Scientist: The surface this binder covers is a run of strands and short loops near the C-terminal end of a polymer-forming cytoskeletal protein from Alphaproteobacteria.

The target sequence is: MARPPFPPTPNAPPAPGGARPGAPGAAVAKKENDRRTLVVGRGISVQGTIQDAERLVVEGTVESSLINASELQIAQGGVFKGEVEVEDAELAGTIDGTLTVRGSLTIRSTGRLLGKAKCRRLKVEDGGQVTGQLEMITTPAAPAAAPATPPRPAAE

The starting minibinder, 63 residues long, is: DHNNGPVRITRLIVDKNEILTIVFESGRRLSLSADEPPKYPEGLRVWARRNARGRPEFFAEAQ

Predicted complex (target, then binder):
């Protein structure tokens, strides 16, 4: 009935992390700088708050409250749900929510914009689609970019 | 009033014939083929060019 005493087994469980689940760290943008970049790799799902990212690359799935960043890239197969405000964005996957782009929005051939977006400049490749609401932000005409109105005082 | 509203688009698609179609919230539509000169609907500038591979790219910018 008694089992042998438990030996002090040097049982290392298989080392966790020997194989990373398909994290494509090398897909961190063509921009090689020290900007705070978060890459959500293929097969990774993030639900929560993302703060202080200057550049966000989504190859997997992100569901978040409002994110502020400078650049957003949603790769093919990537999905973003929630709200995001950036200066520039590139969409090759799907965004479902609210996207505010203060500068340029590029919709790649596989890009699908669902929900609402705002942008100043839009580039669309063949196959790109917008379904929902896209508001083009109107830039006011340059007020008095011309020289001061030539004073023509009435002869008094 | 006339220029205080943002330009709102309810649908935008580039079809198989390399034609951009934009449907505005007003109900007006714009079509631009890849080889046409720029058009200026509803305060947008809309144009196209071909990249180095010969594929069309379409652009819009609010004025």
């Amino acid at each position: 009935m008694a089992r042998p005493p438990f030996p002090p087994t040097p049982n290392a469980p298989p080392a966790p992390g020997g194989a990373r689940p398909g994290a494509p760290g090398a897909a961190v943008a063509k921009k090689e700088n020290d900007r705070r970049t978060l890459v959500v790799g293929r097969g990774i799902s993030v639900q929560g708050t993302i703060q202080d990212a200057e550049r966000l690359v989504v190859e997997g799935t992100v569901e978040s409250s409002l994110i502020n960043a400078s650049e957003l890239q949603i790769a093919q197969g990537g999905v973003f749900k929630g709200e995001v405000e950036v200066e520039d964005a590139e969409l090759a996957g799907t965004i479902d929510g609210t996207l505010t782009v203060r500068g340029s929005l590029t919709i790649r051939s596989t890009g699908r914009l669902l929900g609402k977006a705002k942008c100043r400049r839009l580039k669309v490749e063949d196959g790109g689609q917008v379904t929902g609401q896209l508001e083009m932000i109107t830039t006011p005409a340059a007020p008095a970019a011309a020289p001061a109105t030539p004073p023509r005082p009435a002869a008094e | 009033d006339h220029n205080n509203g943002p330009v709102r688009i309810t649908r935008l698609i580039v079809d198989k014939n390399e034609i951009l179609t934009i449907v505005f919230e007003s109900g007006r539509r714009l079509s631009l083929s890849a080889d046409e000169p720029p058009k200026y609907p509803e305060g947008l500038r809309v144009w196209a060019r071909r990249n180095a591979r010969g594929r069309p790219e379409f652009f819009a910018e609010a004025q």

How do they meet?

Colleague: The site spans target residues Arg120 to Thr138. The binder's first and sixth strands form backbone hydrogen bonds with it, and their side chains meet both nonpolar and charged residues. All structures and binding changes here are computed, with no measurement to confirm them.

Scientist: Call the best design so far the parent. What does V14K do to the starting binder?

Colleague: Predicted binding is much weaker. Val14, on the first strand, rests against the target's Val124 and Asp126, whereas the lysine design has no reliable placement. A long, charged side chain may fit poorly beside Val124, even with an aspartate nearby.

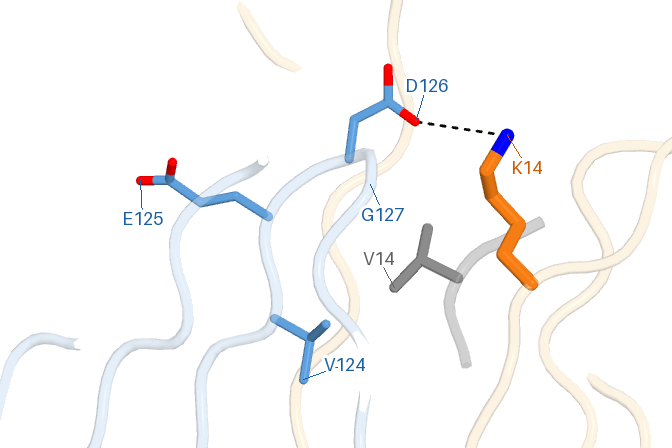
V14K beside target Val124 to Gly127, with the old side chain gray, the new one orange and target residues blue. Here and below, any dashes link polar atoms that lie close in one sampled model; the text goes by what most predictions agree on, which may be fewer bonds.

Scientist: What about I13E/V14L/A60I/Q63R?

Colleague: It is a far poorer predicted binder, and its position on the target is uncertain. In the parent, Ile13 meets target Gln129, Val14 meets Val124, Ala60 lies against Leu122, and Gln63 only grazes the target. Larger side chains at 14 and 60 might crowd the interface, but no mutation is isolated.

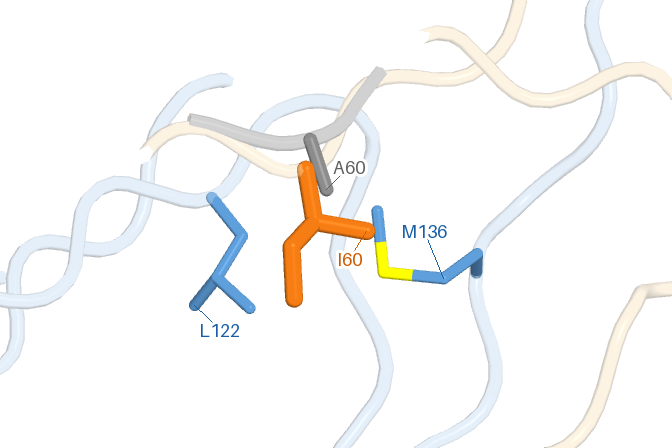
A60I near target Leu122 and Met136, with the variant laid onto the parent's pose.

Scientist: And R29V?

Colleague: That is expected to enhance affinity, so it becomes the parent. Neither arginine nor valine at this third-strand position keeps contact with the target, so the contacts don't explain the gain. Valine's preference for strands may support the binder's fold.

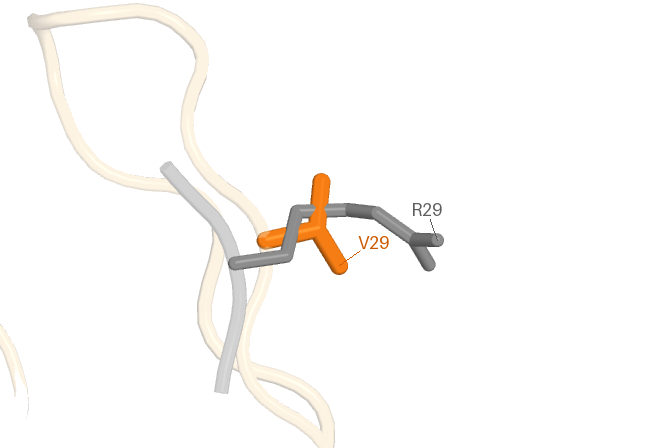
R29V, with no target residue close enough to be drawn.

Scientist: With Val29 in place, how does D15R/L44I/F59Y/E61M fare?

Colleague: It is expected to hurt badly, and no dependable complex emerges. The parent's Asp15 brushes target Asp126, while Leu44, Phe59 and Glu61 lie against Met136, Lys123 and Arg121, respectively. Removing an acid beside the target's arginines is one possible cause.

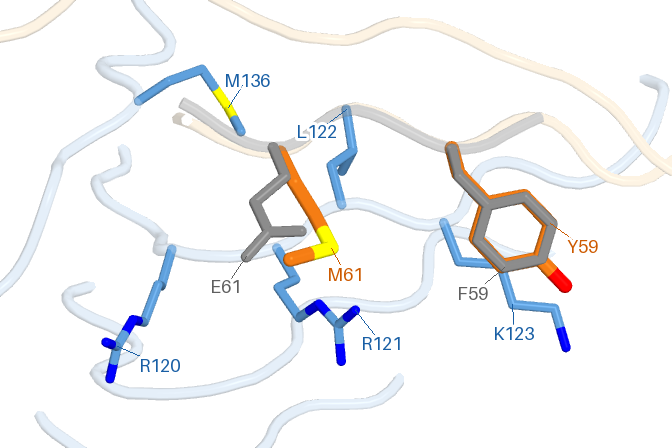
E61M and F59Y near target Arg120 to Lys123 and Met136, with the variant laid onto the parent's pose.

Scientist: What happens with T10Y?

Colleague: The design is far inferior by the score. Thr10, on the first strand, shares a backbone hydrogen bond with target Gly132, but tyrosine only skims Gly132 and Val130. Binder Gly5 gains a bond to target Thr138, yet the bulky ring probably disturbs the strand pairing.

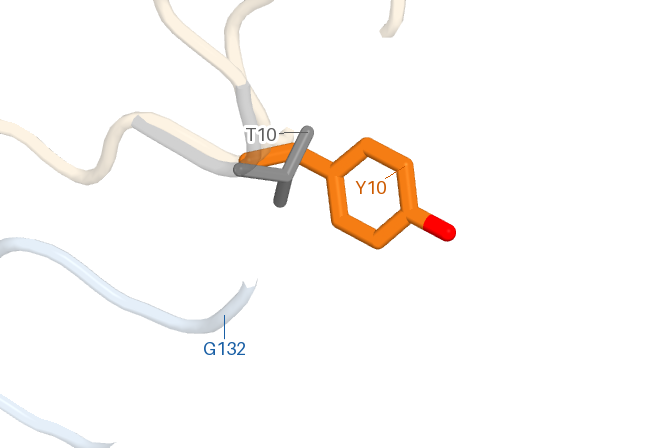
T10Y near target Gly132, with the old binder laid onto the new pose.

Scientist: And I13F?

Colleague: Predicted binding is stronger, and Phe13 joins Val29 in the parent. Isoleucine at this first-strand position rests on target Gln129, whereas phenylalanine only brushes Gly128 and Gln129. That lighter contact doesn't account for the improvement.

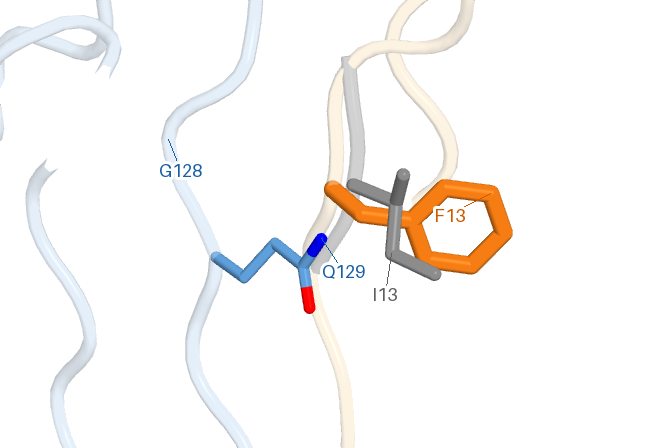
I13F beside target Gly128 and Gln129.

Scientist: What does L12A do next door?

Colleague: It is expected to reduce affinity sharply. Leu12 nestles against the target's Val124 and Val130. Alanine keeps the backbone bond and contact with Val130 but no longer reaches Val124. Although binder Ile9 gains contact with target Met136, a methyl group seems too small to cover this nonpolar patch.

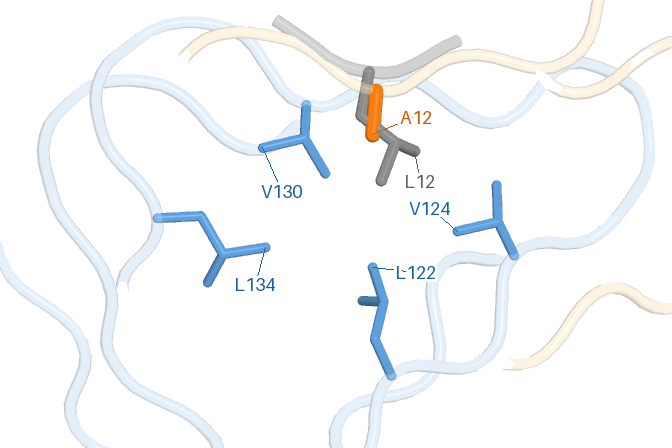
L12A among target Leu122, Val124, Val130 and Leu134.

Scientist: How about F58V?

Colleague: That is a much poorer predicted binder. Both residues make the same backbone bond from the sixth strand to target Val124. Elsewhere, binder Pro56 gains a backbone bond to Asp126, and Val7 loses its packing against Met136. The local contacts give no clear reason, though the ring may help shape the binder.

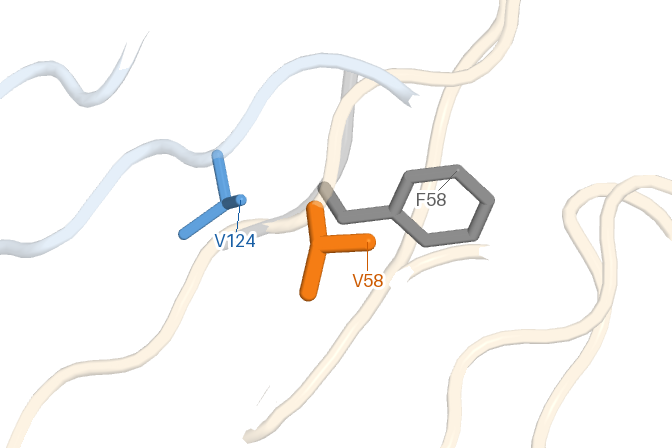
F58V beside target Val124.

Scientist: What comes of R11Y/V14T/L44F/E61T?

Colleague: Predicted binding is far weaker. Tyr11 meets target Thr131 more fully than arginine does, and Phe44 retains the Met136 contact. Thr14 trades packing against Val124 and Asp126 for a hydrogen bond to the Gly127 backbone, while Thr61 trades Arg121 contact for a bond to the Arg120 backbone. The new bonds may not repay the lost packing.

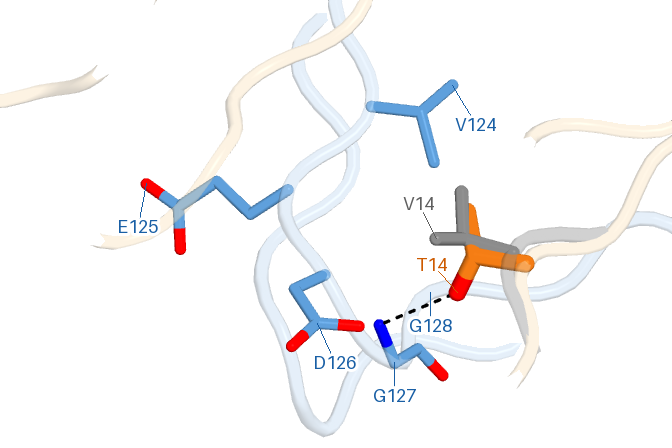
V14T near target Val124 to Gly128, with the old binder laid onto the new pose.

Scientist: And F13L/P56E/F59Y/E61D?

Colleague: It is far inferior by the score, with no trustworthy binding arrangement. The parent's Phe13 grazes the target, while Pro56, Phe59 and Glu61 sit against Asp126, Lys123 and Arg121. Glu56 could repel Asp126, and Asp61 has a shorter reach than glutamate, but these effects can't be separated.

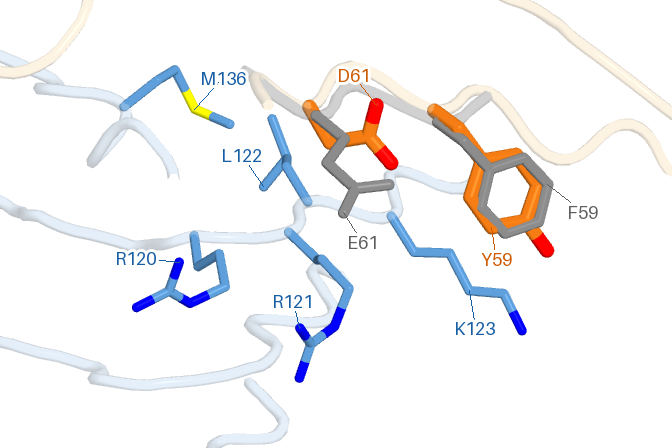
E61D and F59Y near target Arg120 to Lys123 and Met136, with the variant laid onto the parent's pose.

Scientist: What does R11K change?

Colleague: Predicted binding is about the same, so the parent keeps Arg11. Both side chains are positive and only brush target Val130 and Thr131, which fits a neutral exchange.

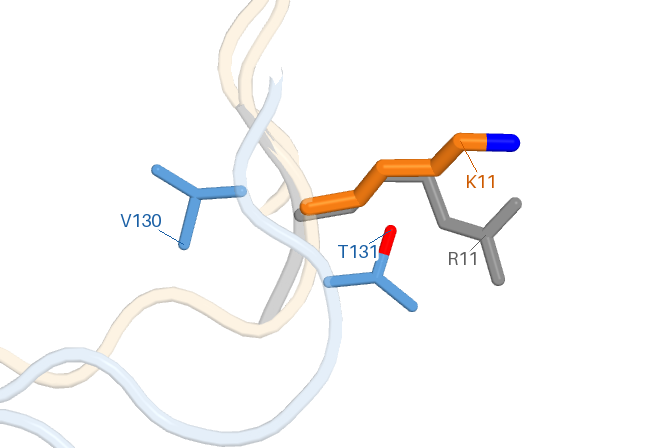
R11K beside target Val130 and Thr131.

Scientist: What about the combination R8A/R11K/L44Q/E57Q?

Colleague: It is expected to reduce affinity greatly. Two salt bridges disappear, binder Arg8 to target Glu135 and binder Glu57 to target Lys123. Gln44 still meets Met136, but brings a polar group to a nonpolar partner. The binder's early loop also shifts, with Val7 leaving Met136 and Pro6 moving from Glu135 to Thr138. Since R11K alone is neutral, the other mutations are likelier causes.

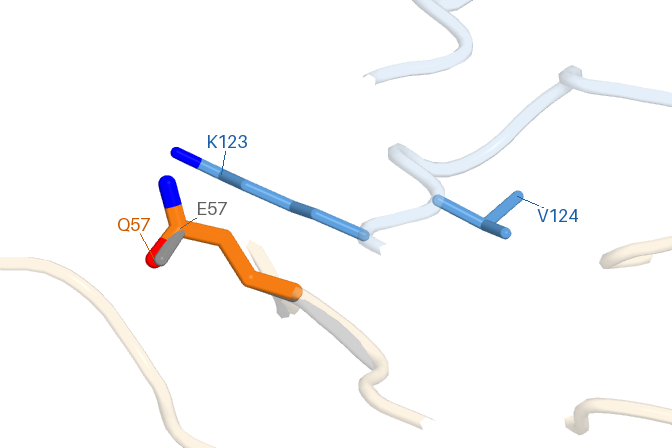
E57Q near target Lys123 and Val124, with the old binder laid onto the new pose.

Scientist: How does N3H/V7P/L32M/P41V compare?

Colleague: It is a better predicted binder, and all four mutations pass into the parent. Pro7 keeps valine's backbone bond and packing with target Met136, while the other positions have no lasting target contact before or after. Proline may stiffen the loop in a useful shape, but the gain belongs to the set.

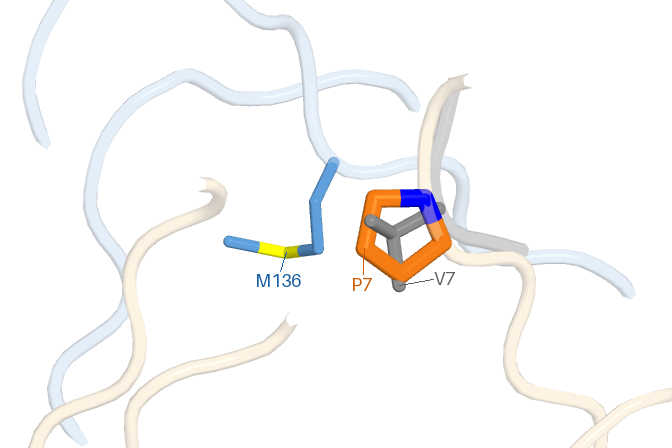
V7P beside target Met136.

Scientist: And E61A on that parent?

Colleague: Predicted binding is much weaker. Glu61, on the sixth strand, forms a salt bridge with target Arg120 and lies along Arg121. Alanine hardly reaches either, and binder Ala62 loses contact with Met136. This single mutation suggests that glutamate's charge, length or both suit the basic patch.

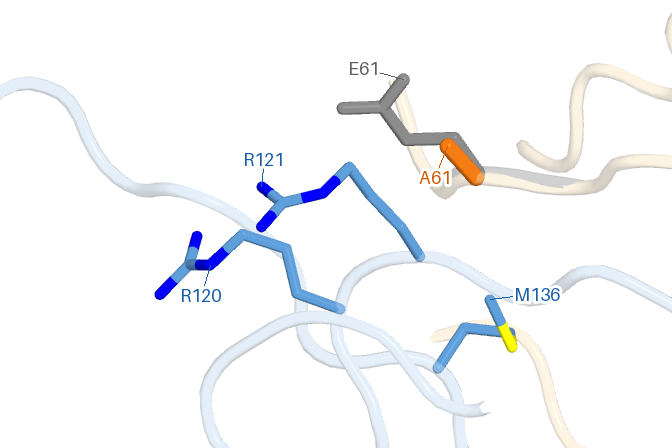
E61A near target Arg120, Arg121 and Met136.

Scientist: What about P6L?

Colleague: It is expected to hurt. Pro6, in the early loop, rests against target Glu135, whereas leucine meets Ile137 and Thr138. The new contacts apparently don't make up for losing the old one or proline's rigidity.

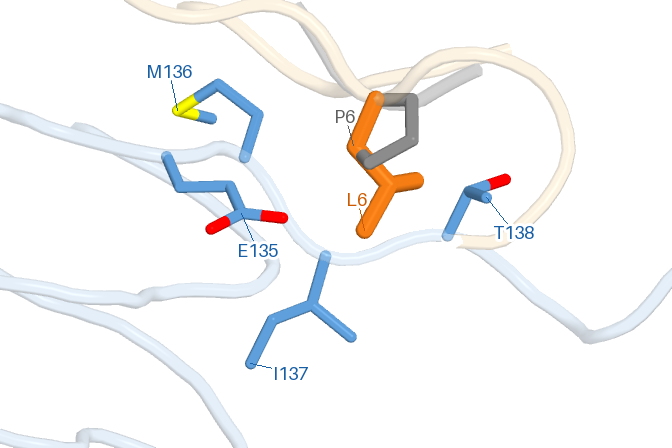
P6L near target Glu135 to Thr138.

Scientist: How does F58M fare?

Colleague: It is a far poorer predicted binder. The backbone bond to target Val124 survives, although binder Val14 loses contact with Glu125. Neither branched valine nor flexible methionine substitutes for Phe58, which suggests a structural role for the ring.

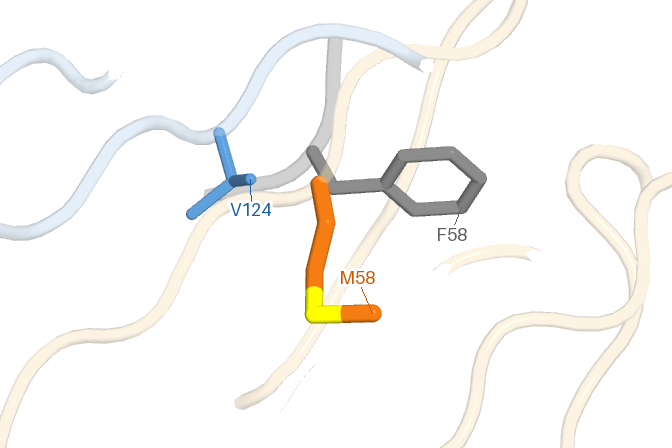
F58M beside target Val124.

Scientist: And P6S/R8M/L12H/A60V?

Colleague: That design is far inferior by the score. Ser6 gains a hydrogen bond to target Glu135, but Met8 cannot keep the salt bridge there. Val60 holds Leu122 and adds Met136. His12 still touches Val124 and Val130 but loses its backbone bond, and binder Thr10, Phe13 and Val14 lose contacts too. A polar ring on that nonpolar patch may unsettle the first strand, though its effect isn't isolated.

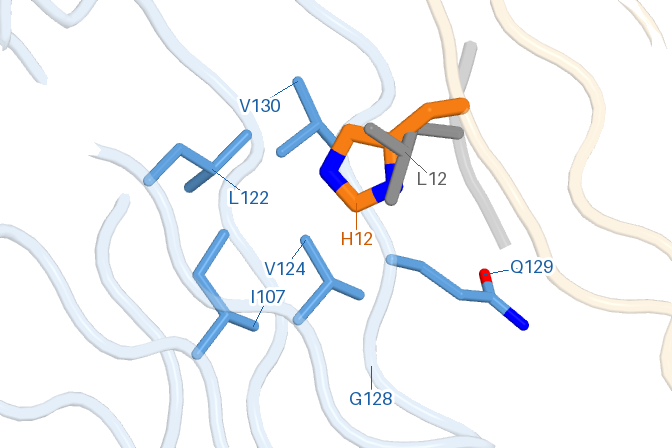
L12H among target Ile107, Leu122, Val124 and Gly128 to Val130.

Scientist: What does P7I/I9A/R55E/E57S do?

Colleague: It is expected to reduce affinity substantially. Ile7 keeps target Met136 and adds Thr138, while Ala9 retains the backbone bond to Leu134 but loses the packing. The salt bridges from binder Arg55 to Asp126 and Glu57 to Lys123 vanish, and binder Glu18 ends up near the like-charged Asp126. Lost packing and poorer charge matching may both contribute.

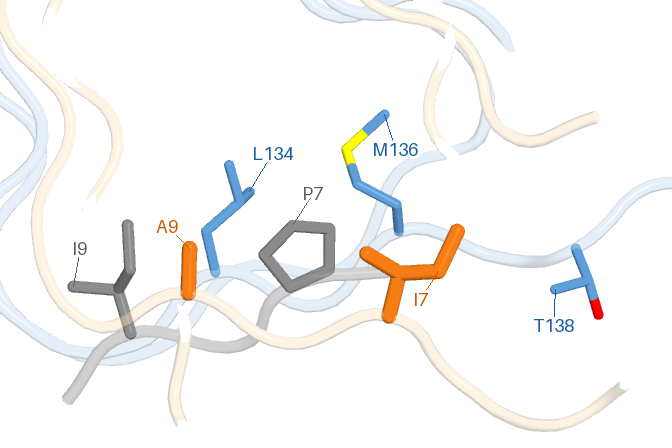
P7I and I9A near target Leu134, Met136 and Thr138.

Scientist: And R8W/R11F/V14R/F59L?

Colleague: Predicted binding is far weaker, and the binder can't be placed with confidence. In the parent, Arg8 pairs with target Glu135, Arg11 grazes Val130, Phe59 lies on Lys123, and Val14 fits against Val124 to Asp126 while bonding to the Gly127 and Gly128 backbones. Arginine at 14 may share lysine's difficulty, but the other mutations could matter too.

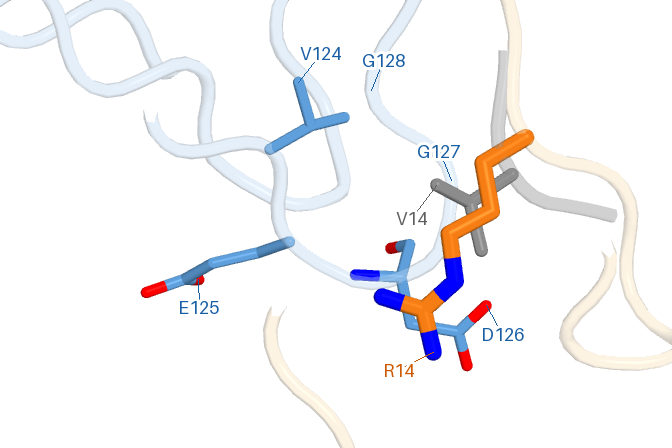
V14R near target Val124 to Gly128.

Scientist: Which design is best overall?

Colleague: The one carrying N3H/V7P/I13F/R29V/L32M/P41V. It is a far better predicted binder than the start, and its interface is modelled with confidence.

Its sequence is: DHHNGPPRITRLFVDKNEILTIVFESGRVLSMSADEPPKYVEGLRVWARRNARGRPEFFAEAQ

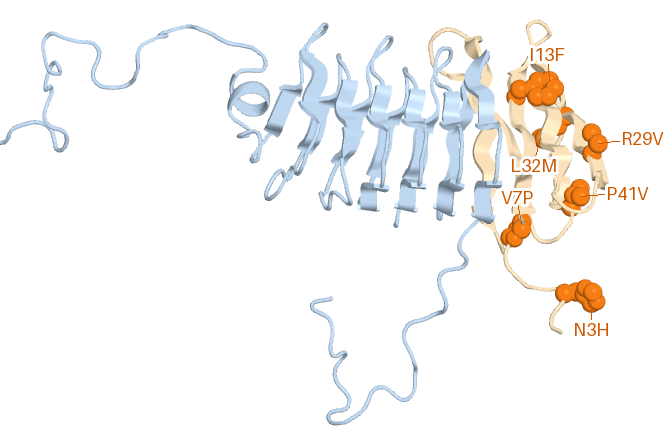
The whole final complex, with the target pale blue, the binder pale orange and side chains that differ from the start as orange spheres.

Scientist: So what does this target want from a binder?

Colleague: The predictions favor two strands that pair with its backbone, one along target Leu122 and Val124, the other along Gly127 to Leu134, with the preceding loop holding Met136. They favor nonpolar side chains of the fitting size: binder Ile9 on Leu134, Leu12 across Val124 and Val130, compact Val14 beside Val124, and Leu44 on Met136. Thr10, aromatic Phe58 and Pro6 are also preferred over their tested replacements.

Around that core, they favor complementary charges, most clearly binder Glu61 by target Arg120 and Arg121. Support for binder Arg8, Arg55 and Glu57, facing Glu135, Asp126 and Lys123, comes only from combined mutations.

They argue against a long positive residue at 14, a bulky ring at 10, trimming 12 or 61 to alanine, and removing the ring at 58. The predicted gains come from designs that preserve the core and mostly alter positions with little or no target contact.